Mutating a nanobody against a Fulvivirga DUF2383 domain-containing protein

Target, the Fulvivirga DUF2383 domain-containing protein: MNNKKTKIKQLIKKLKMAEEIYKRASIKVHDRPMTEYFAALANKKNGFIDTLVANSQLGQENVSIGVKDRFRVEMEKIGIEVNSILIRLNEFELMDFCIKREEELVSMYQNVLNEYDDQDFVEKMILDQLVYSKDILIRLNEKKDTYEYKY

Starting nanobody binder, numbered sequentially along its chain: QVQLVESGGGLVQTGGSLRLSCAASGRVSILFAMGWFRQAPGKEREFVSSIILYKRKTFYANSVKGRFTISRDNAKNTVYLQMNSLKAEDTAVYYCAAANRFTEDYDRPEKYNYWGQGTQVTVSS

Predicted starting complex, target first:
């Protein structure tokens, strides 16, 4: 059993969800600095996915056409699911949704880190991404407080 | 933000044991570490122990190694300090602290952003 590989795949799914969430959020909000911020977050999450694929055991294995197609379909399903949820949210609810999903991602990063006691590059890579997620939470919570004040 | 509430302090005889609790509430997902510091009258606040929240790693001041154990309950966002073989020099107000910044170590008070009000521990002969 390769528990590390399973957890990395789960993390990639969560990262894809985050990417799609921030893409949709960048379109939905009316505040231009927030539009730009969300778009940058989406791009950053996509880069994190690429980094994990390139530097984990997932990138070391040749995958069959069936497995590759299943992964692509799963990523498309995530995009559809995210869109169906976000289309119904106002901007305040959107902030809550983004924060909650990022908190889940933080939890997933921490779960993955438990598998890497002494890995210099992989552990550091995962930890760097976790630090970025916690910084996102700080900034989103600050912005959410602004929205609550308005309403 | 983050609120920290300590409990479990009290009076105990030399050689005795005490268990401190620190419950964290609020925006706890941003925290990287929690720790314990102590301050005796007329002295500077001193590091006791810390625990890393994103992996299983703990740190102790040399003066408490082998006697004190820090642990956590992830489900309750609570950190514990089990203090065994207590000595008179352990008498102090014990403060829980939490850090929202990443750093290589958490053995200094300036690394911590949130502080509890403290709980008195008194070790008598």
């Amino acid at each position: 059993m390769n528990n590390k590989k399973t957890k990395i795949k789960q993390l990639i799914k969560k990262l894809k969800m985050a990417e799609e969430i921030y893409k949709r959020a960048s379109i939905k909000v009316h505040d231009r600095p927030m539009t730009e911020y969300f778009a940058a977050l989406a791009n950053k999450k996509n880069g994190f996915i690429d980094t994990l694929v390139a530097n984990s055991q997932l990138g070391q294995e040749n995958v069959s056409i069936g497995v590759k197609d299943r992964f692509r379909v799963e990523m498309e399903k995530i995009g559809i699911e995210v869109n169906s949820i976000l289309i119904r949210l106002n901007e305040f609810e959107l902030m809550d949704f983004c924060i909650k999903r990022e908190e889940e991602l933080v939890s997933m990063y921490q779960n993955v880190l438990n598998e890497y006691d002494d890995q210099d590059f992989v552990e550091k890579m995962i930890l760097d991404q976790l630090v970025y997620s916690k910084d996102i939470l700080i900034r989103l919570n600050e912005k959410k407080d602004t929205y609550e004040y308005k309403y | 933000q983050v609120q920290l509430v300590e409990s479990g302090g009290g009076l105990v005889q030399t050689g005795g044991s005490l268990r401190l609790s620190c419950a964290a509430s609020g925006r706890v997902s941003i925290l990287f570490a929690m720790g314990w510091f102590r301050q005796a009258p007329g002295k500077e606040r001193e590091f006791v122990s810390s625990i890393i929240l994103y992996k299983r790693k703990t740190f102790y001041a040399n003066s408490v190694k082998g006697r004190f154990t820090i642990s956590r309950d992830n489900a309750k966002n609570t950190v514990y300090l089990q203090m065994n073989s207590l000595k008179a020099e352990d008498t102090a107000v014990y403060y829980c602290a939490a850090a929202n910044r990443f750093t290589e170590d958490y053995d200094r008070p300036e690394k911590y952003n949130y502080w509890g009000q403290g709980t008195q521990v008194t070790v008598s002969s």

All structures and binding outcomes here are computed predictions, not measurements.

1. Q: Does R27S/S29N/K55Y loosen the binder's predicted hold on the target?

A: Yes, greatly. In the starting design, CDR1 Arg27 forms a salt bridge with target Asp145 and both packs against and hydrogen-bonds to target Asn141. Binder Ser29 makes a backbone hydrogen bond to target Lys134, and CDR2 Lys55 pairs with target Glu123. The variant has no reliable pose. Removing two positive charges that face acidic partners may be the cause.

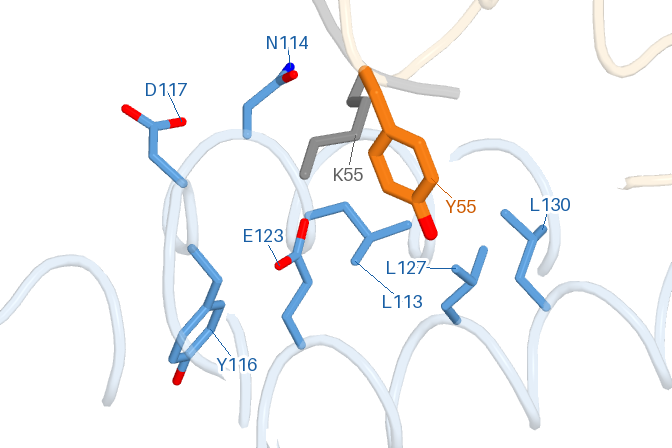
K55Y overlaid on the starting pose near target Leu113, Glu123 and Leu127, with the old side chain gray, the new one orange and target residues blue. Dashes in these pictures mark polar contacts in a single prediction; the text goes by what most predictions agree on, which may be fewer bonds.

2. Q: Is S29L/I30E predicted to strengthen or weaken binding?

A: To strengthen it greatly. In CDR1, Leu29 keeps the backbone bond to target Lys134 and adds packing against target Glu103 and Val106. Binder Glu30 gives up isoleucine's contact with target Leu137, stays against Ile138 and hydrogen-bonds to Asn141, while binder Arg27 loses its own bond to that asparagine. The added nonpolar surface and the new polar partner could each help. This variant becomes the parent, the design on which further mutations are made.

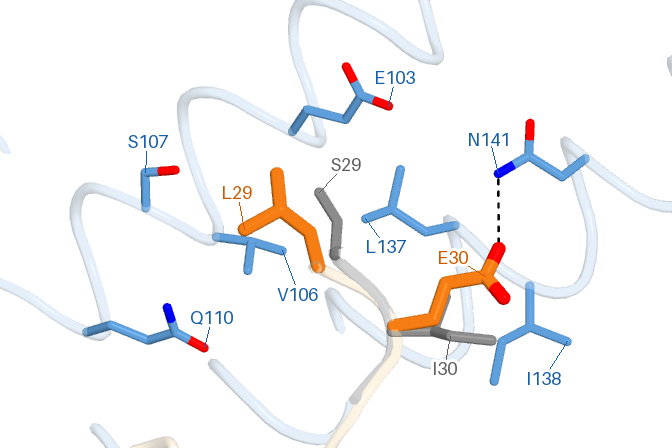
S29L/I30E with target Glu103, Val106, Ile138 and Asn141.

3. Q: Where does Y54K/K55R/F102A land relative to the parent in predicted binding?

A: Far below it. The parent's CDR2 Tyr54 rests on target Leu113, Leu127 and Leu130, its Lys55 pairs with target Asp118 and Glu123, and its CDR3 Phe102 covers target Leu127 and Val131. The variant cannot be placed with confidence. Trading two rings for a charge and a methyl group probably suits this hydrophobic patch poorly.

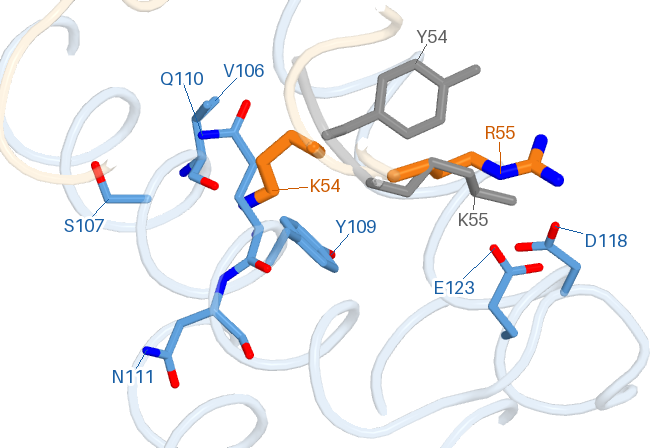
Y54K/K55R overlaid on the parent's pose near target Gln110, Asp118 and Glu123.

4. Q: Is the binder predicted to be worse than the parent after R27Q/F32Y/Y54L?

A: Yes, much worse, and its pose is uncertain. Glutamine cannot reproduce binder Arg27's salt bridge to target Asp145. Tyrosine adds a hydroxyl where CDR1 Phe32 meets target Val131 and Lys134, and leucine replaces the binder's ring on the target leucines. Any of the three could be responsible.

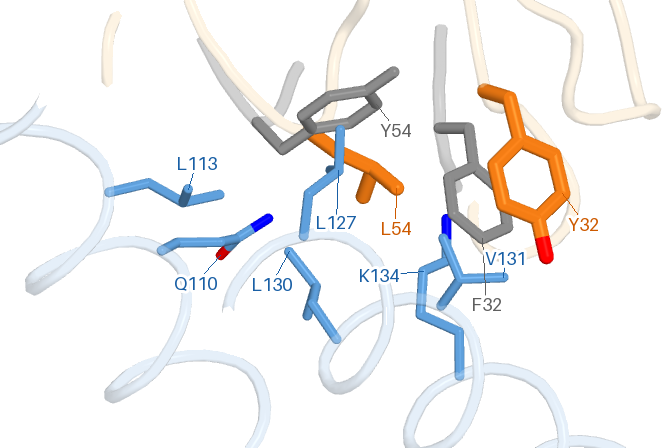
F32Y/Y54L with target Leu127, Leu130, Val131 and Lys134.

5. Q: What does R27F/K57R do to predicted affinity?

A: It lowers it sharply, leaving no dependable pose. The parent's CDR2 Lys57 pairs with target Asp118, and arginine retains that positive charge. Phenylalanine at binder position 27 offers no charge to target Asp145, making it the likelier culprit.

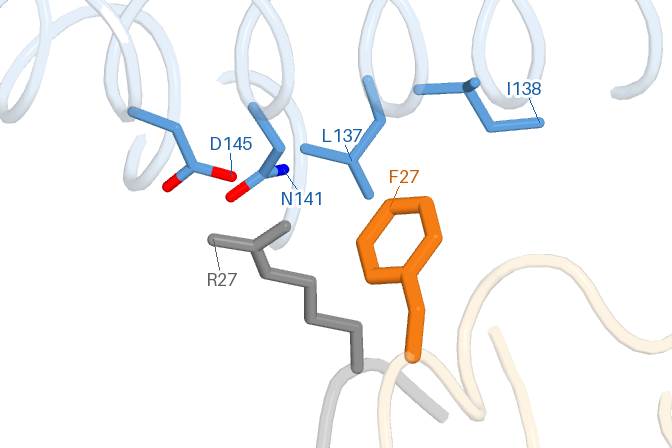
R27F with target Ile138, Asn141 and Asp145.

6. Q: Does K55Y/F102L reduce the binder's modelled grip?

A: Yes, severely, and no convincing pose emerges. Tyrosine cannot make binder Lys55's salt bridges to target Asp118 and Glu123. Leucine offers target Leu127 and Val131 less surface than binder Phe102 does. Both losses may matter.

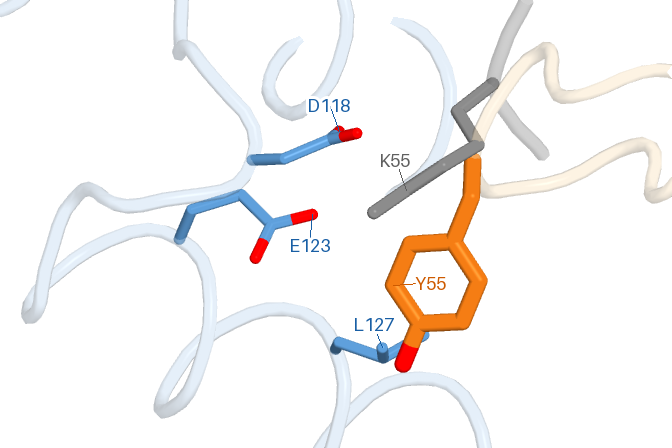
K55Y overlaid on the parent's pose near target Asp118, Glu123 and Leu127.

7. Q: Should Y54I/K57R/F102W strengthen or weaken binding, according to the prediction?

A: It should strengthen it, and this variant becomes the parent. Binder Ile54 keeps target Leu127 and Leu130, losing Leu113 but gaining Lys134. Binder Trp102 touches only target Val131, and binder Lys55 now lies against target Leu127 instead of forming salt bridges. Binder Arg57 has no lasting contact, so its link to target Asp118 is gone. Better nonpolar fit may outweigh the lost charge pairs, but no single mutation can take the credit.

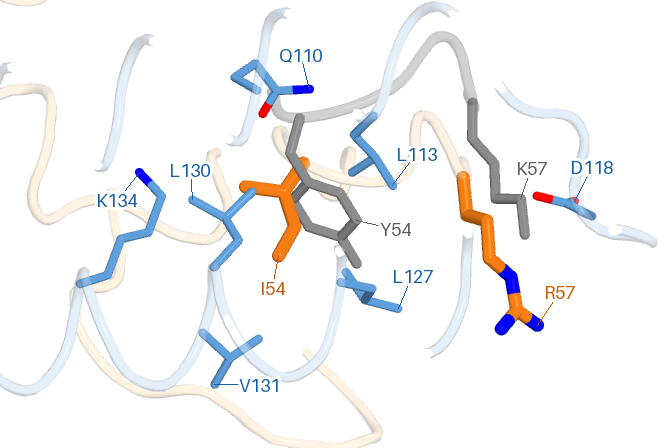
Y54I/K57R with target Asp118, Leu127, Leu130 and Lys134.

8. Q: Where does the prediction put E30A/K55W relative to the parent?

A: Far below it, with no trustworthy pose. Alanine cannot supply binder Glu30's hydrogen bond to target Asn141 and has little to lay against target Ile138. Tryptophan may also be too bulky where binder Lys55's flexible chain meets target Leu127.

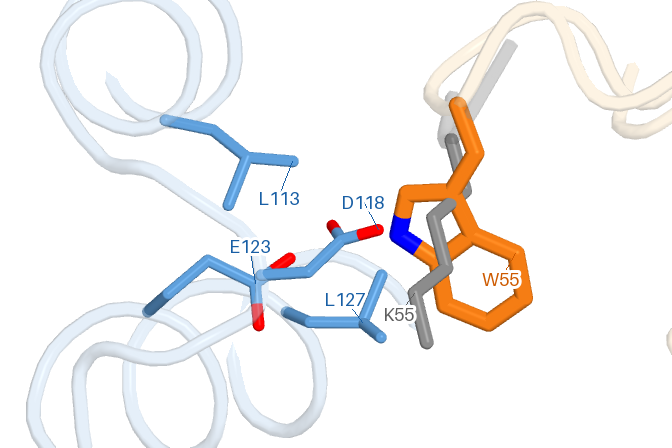
K55W overlaid on the parent's pose near target Asp118, Glu123 and Leu127.

9. Q: Is E30L/N100M expected to bind worse than the parent?

A: Yes, much worse. Binder Leu30 packs against target Leu137 and Ile138 but cannot bond to Asn141. CDR3 Met100 touches target Ile138, as asparagine does. Binder Arg27 regains its bond to target Asn141, and binder Arg57 pairs with target Asp118. However, binder Ile54 leaves target Lys134 and binder Lys55 leaves target Leu127. The new polar links apparently do not compensate.

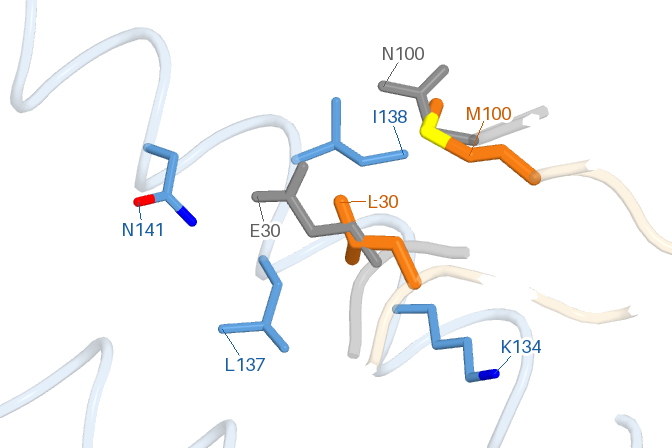
E30L/N100M with target Leu137, Ile138 and Asn141.

10. Q: How does E30I/W102Y affect computed affinity?

A: It lowers it. Binder Ile30 keeps target Ile138 but lacks the bond to Asn141, while binder Tyr102 reaches target Leu127 as well as Val131. Binder Ile54 and Lys55 again lose their contacts with target Lys134 and Leu127, respectively. Seeing this in two rounds suggests that mutations elsewhere can change how CDR2 sits.

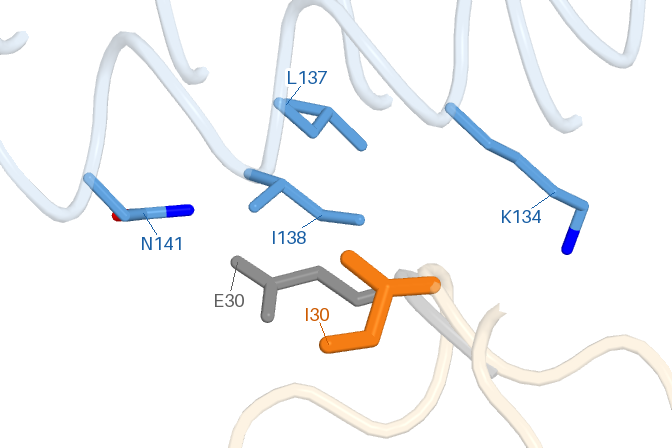
E30I with target Leu137, Ile138 and Asn141.

11. Q: Does E30Y/I54V weaken the predicted hold?

A: Yes, greatly. Binder Tyr30 still hydrogen-bonds to target Asn141 but packs against Leu137 rather than Ile138. The shorter binder Val54 keeps target Leu127 and Leu130, loses Lys134 and gains a backbone bond to Gln110. Binder Arg27 swaps its salt bridge to target Asp145 for a hydrogen bond to Asn141. Bonding to that asparagine is apparently not enough when packing and charge pairing suffer.

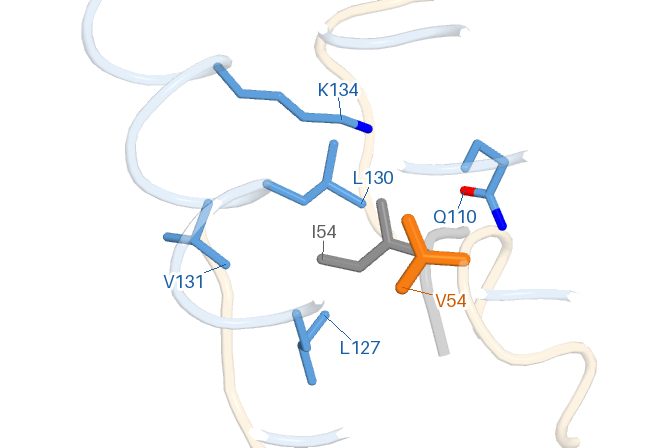
I54V with target Gln110, Leu127, Leu130 and Lys134.

12. Q: Is R27H/F32E/I54S predicted to tighten or loosen binding?

A: To loosen it greatly, with no well-defined pose. Mostly neutral histidine is a poor substitute for binder Arg27 opposite target Asp145. Glutamate and serine put polar groups where binder Phe32 and Ile54 cover target Leu127, Leu130, Val131 and Lys134, which probably removes much of the hydrophobic contact.

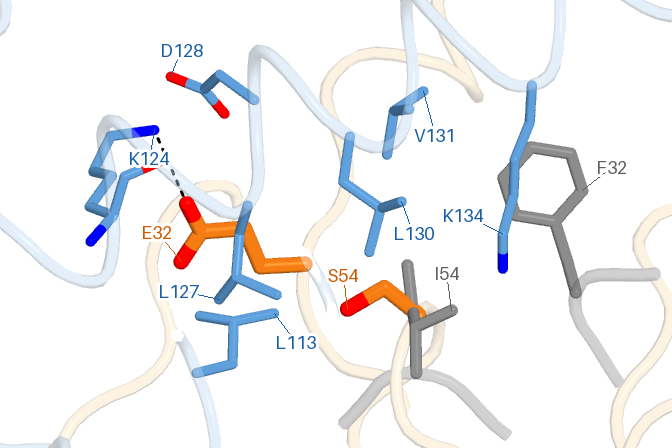
F32E/I54S with target Leu127, Leu130, Val131 and Lys134.

13. Q: Where does R27Y/F32I stand against the parent in modelled binding?

A: Far below it. Binder Tyr27 packs against target Glu103 and Asn141 and hydrogen-bonds to Glu103, but the salt bridge to Asp145 disappears. Binder Ile32 loses target Val131 and only grazes Lys134, and binder Glu30 loses its bond to target Asn141. Tyrosine's new contacts seem unable to offset these losses.

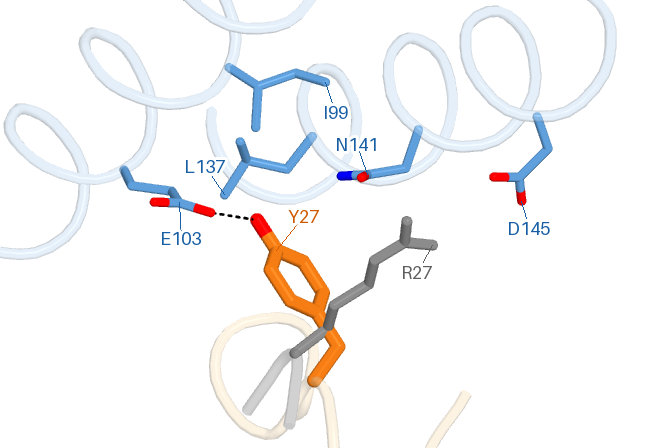
R27Y with target Glu103, Asn141 and Asp145.

14. Q: Does E30Y/F32L/W102F make a worse binder than the parent in the prediction?

A: Yes, a far worse one, whose placement is unreliable. Both binder side chains on target Val131, Phe32 and Trp102, become smaller, while a ring replaces binder Glu30 beside target Ile138 and Asn141. Phe102 is present in earlier parents, so the CDR1 mutations are the stronger suspects.

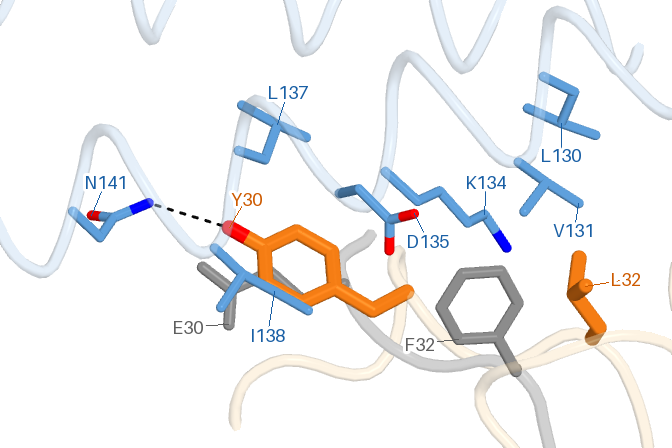
E30Y/F32L with target Val131, Lys134, Ile138 and Asn141.

15. Q: What happens to predicted affinity with L29Y/L31Y/I54F?

A: It falls steeply, and the pose is left unresolved. The parent's Leu29 and Leu31 both make backbone bonds to target Lys134, which its Ile54 also touches. Larger rings could disturb this arrangement, though earlier parents accommodate a ring at binder position 54. No contacts are available to settle the cause.

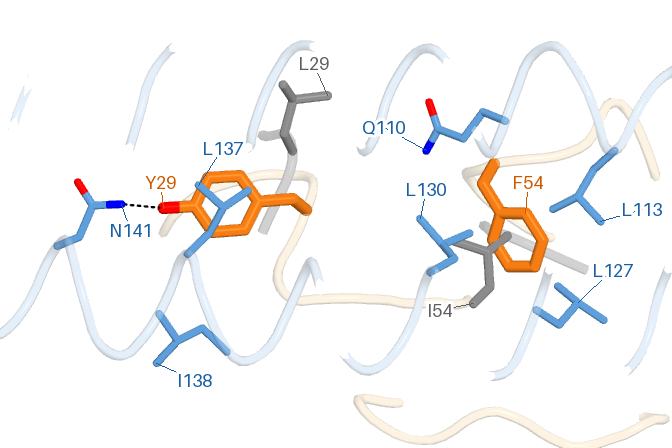
L29Y/I54F with target Gln110, Leu127, Leu130 and Leu137.

16. Q: Does E30Q/F32L reduce the binder's computed hold?

A: Yes, greatly. Binder Gln30 stays on target Ile138 but makes no bond to Asn141, despite resembling glutamate. Binder Leu32 keeps target Lys134 but loses Val131. Binder Leu29 also leaves target Val106, and binder Ile54 leaves target Lys134. Even these conservative mutations seem to loosen the fit across two loops.

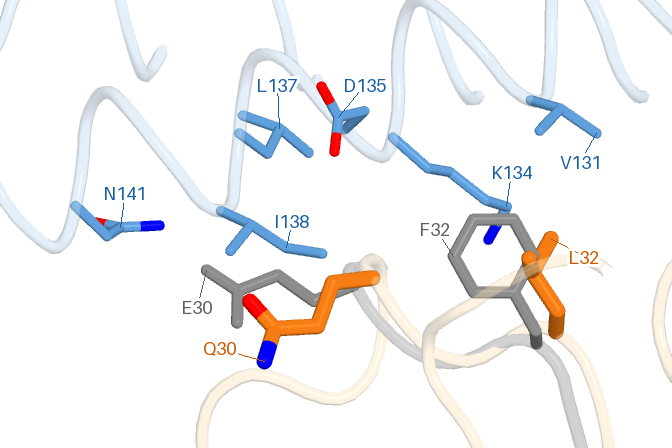
E30Q/F32L with target Val131, Lys134, Ile138 and Asn141.

The best design comes from round 7 and carries S29L/I30E/Y54I/K57R/F102W. It is predicted to bind far better than the starting design, with a confidently modelled interface.

Final binder: QVQLVESGGGLVQTGGSLRLSCAASGRVLELFAMGWFRQAPGKEREFVSSIILIKRRTFYANSVKGRFTISRDNAKNTVYLQMNSLKAEDTAVYYCAAANRWTEDYDRPEKYNYWGQGTQVTVSS

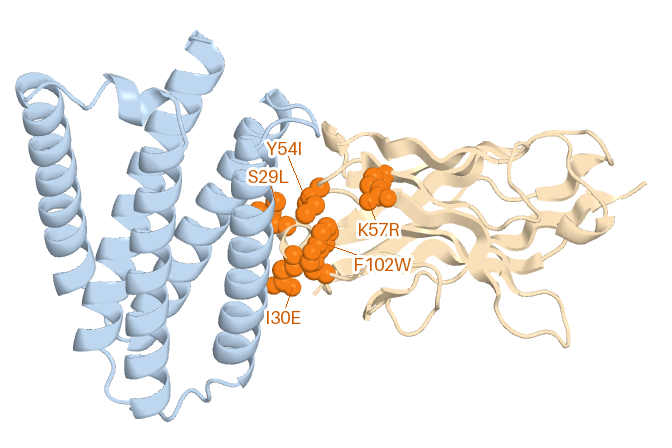
The final complex, with the target pale blue, the binder pale orange and side chains that differ from the start as orange spheres.

The predictions favor a binder that covers the target's helical surface with nonpolar side chains and adds polar anchors at one end. For packing, they favor binder Leu29 on target Glu103 and Val106, binder Phe32 and Trp102 on target Val131, and binder Ile54 on target Leu127, Leu130 and Lys134. Binder Lys55 and Asn100 add contacts with target Leu127 and Ile138, respectively. The favored anchors are binder Arg27's positive charge opposite target Asp145 and binder Glu30's carboxylate beside target Asn141, along with backbone bonds from binder positions 29 and 31 to target Lys134. Salt bridges to target Asp118 and Glu123 appear dispensable.

The predictions argue against removing the charge at binder position 27 or 30, replacing Phe32, putting a ring at 55, or making 54 small or polar. Every round changes several residues together, so these preferences are inferences from combinations of mutations.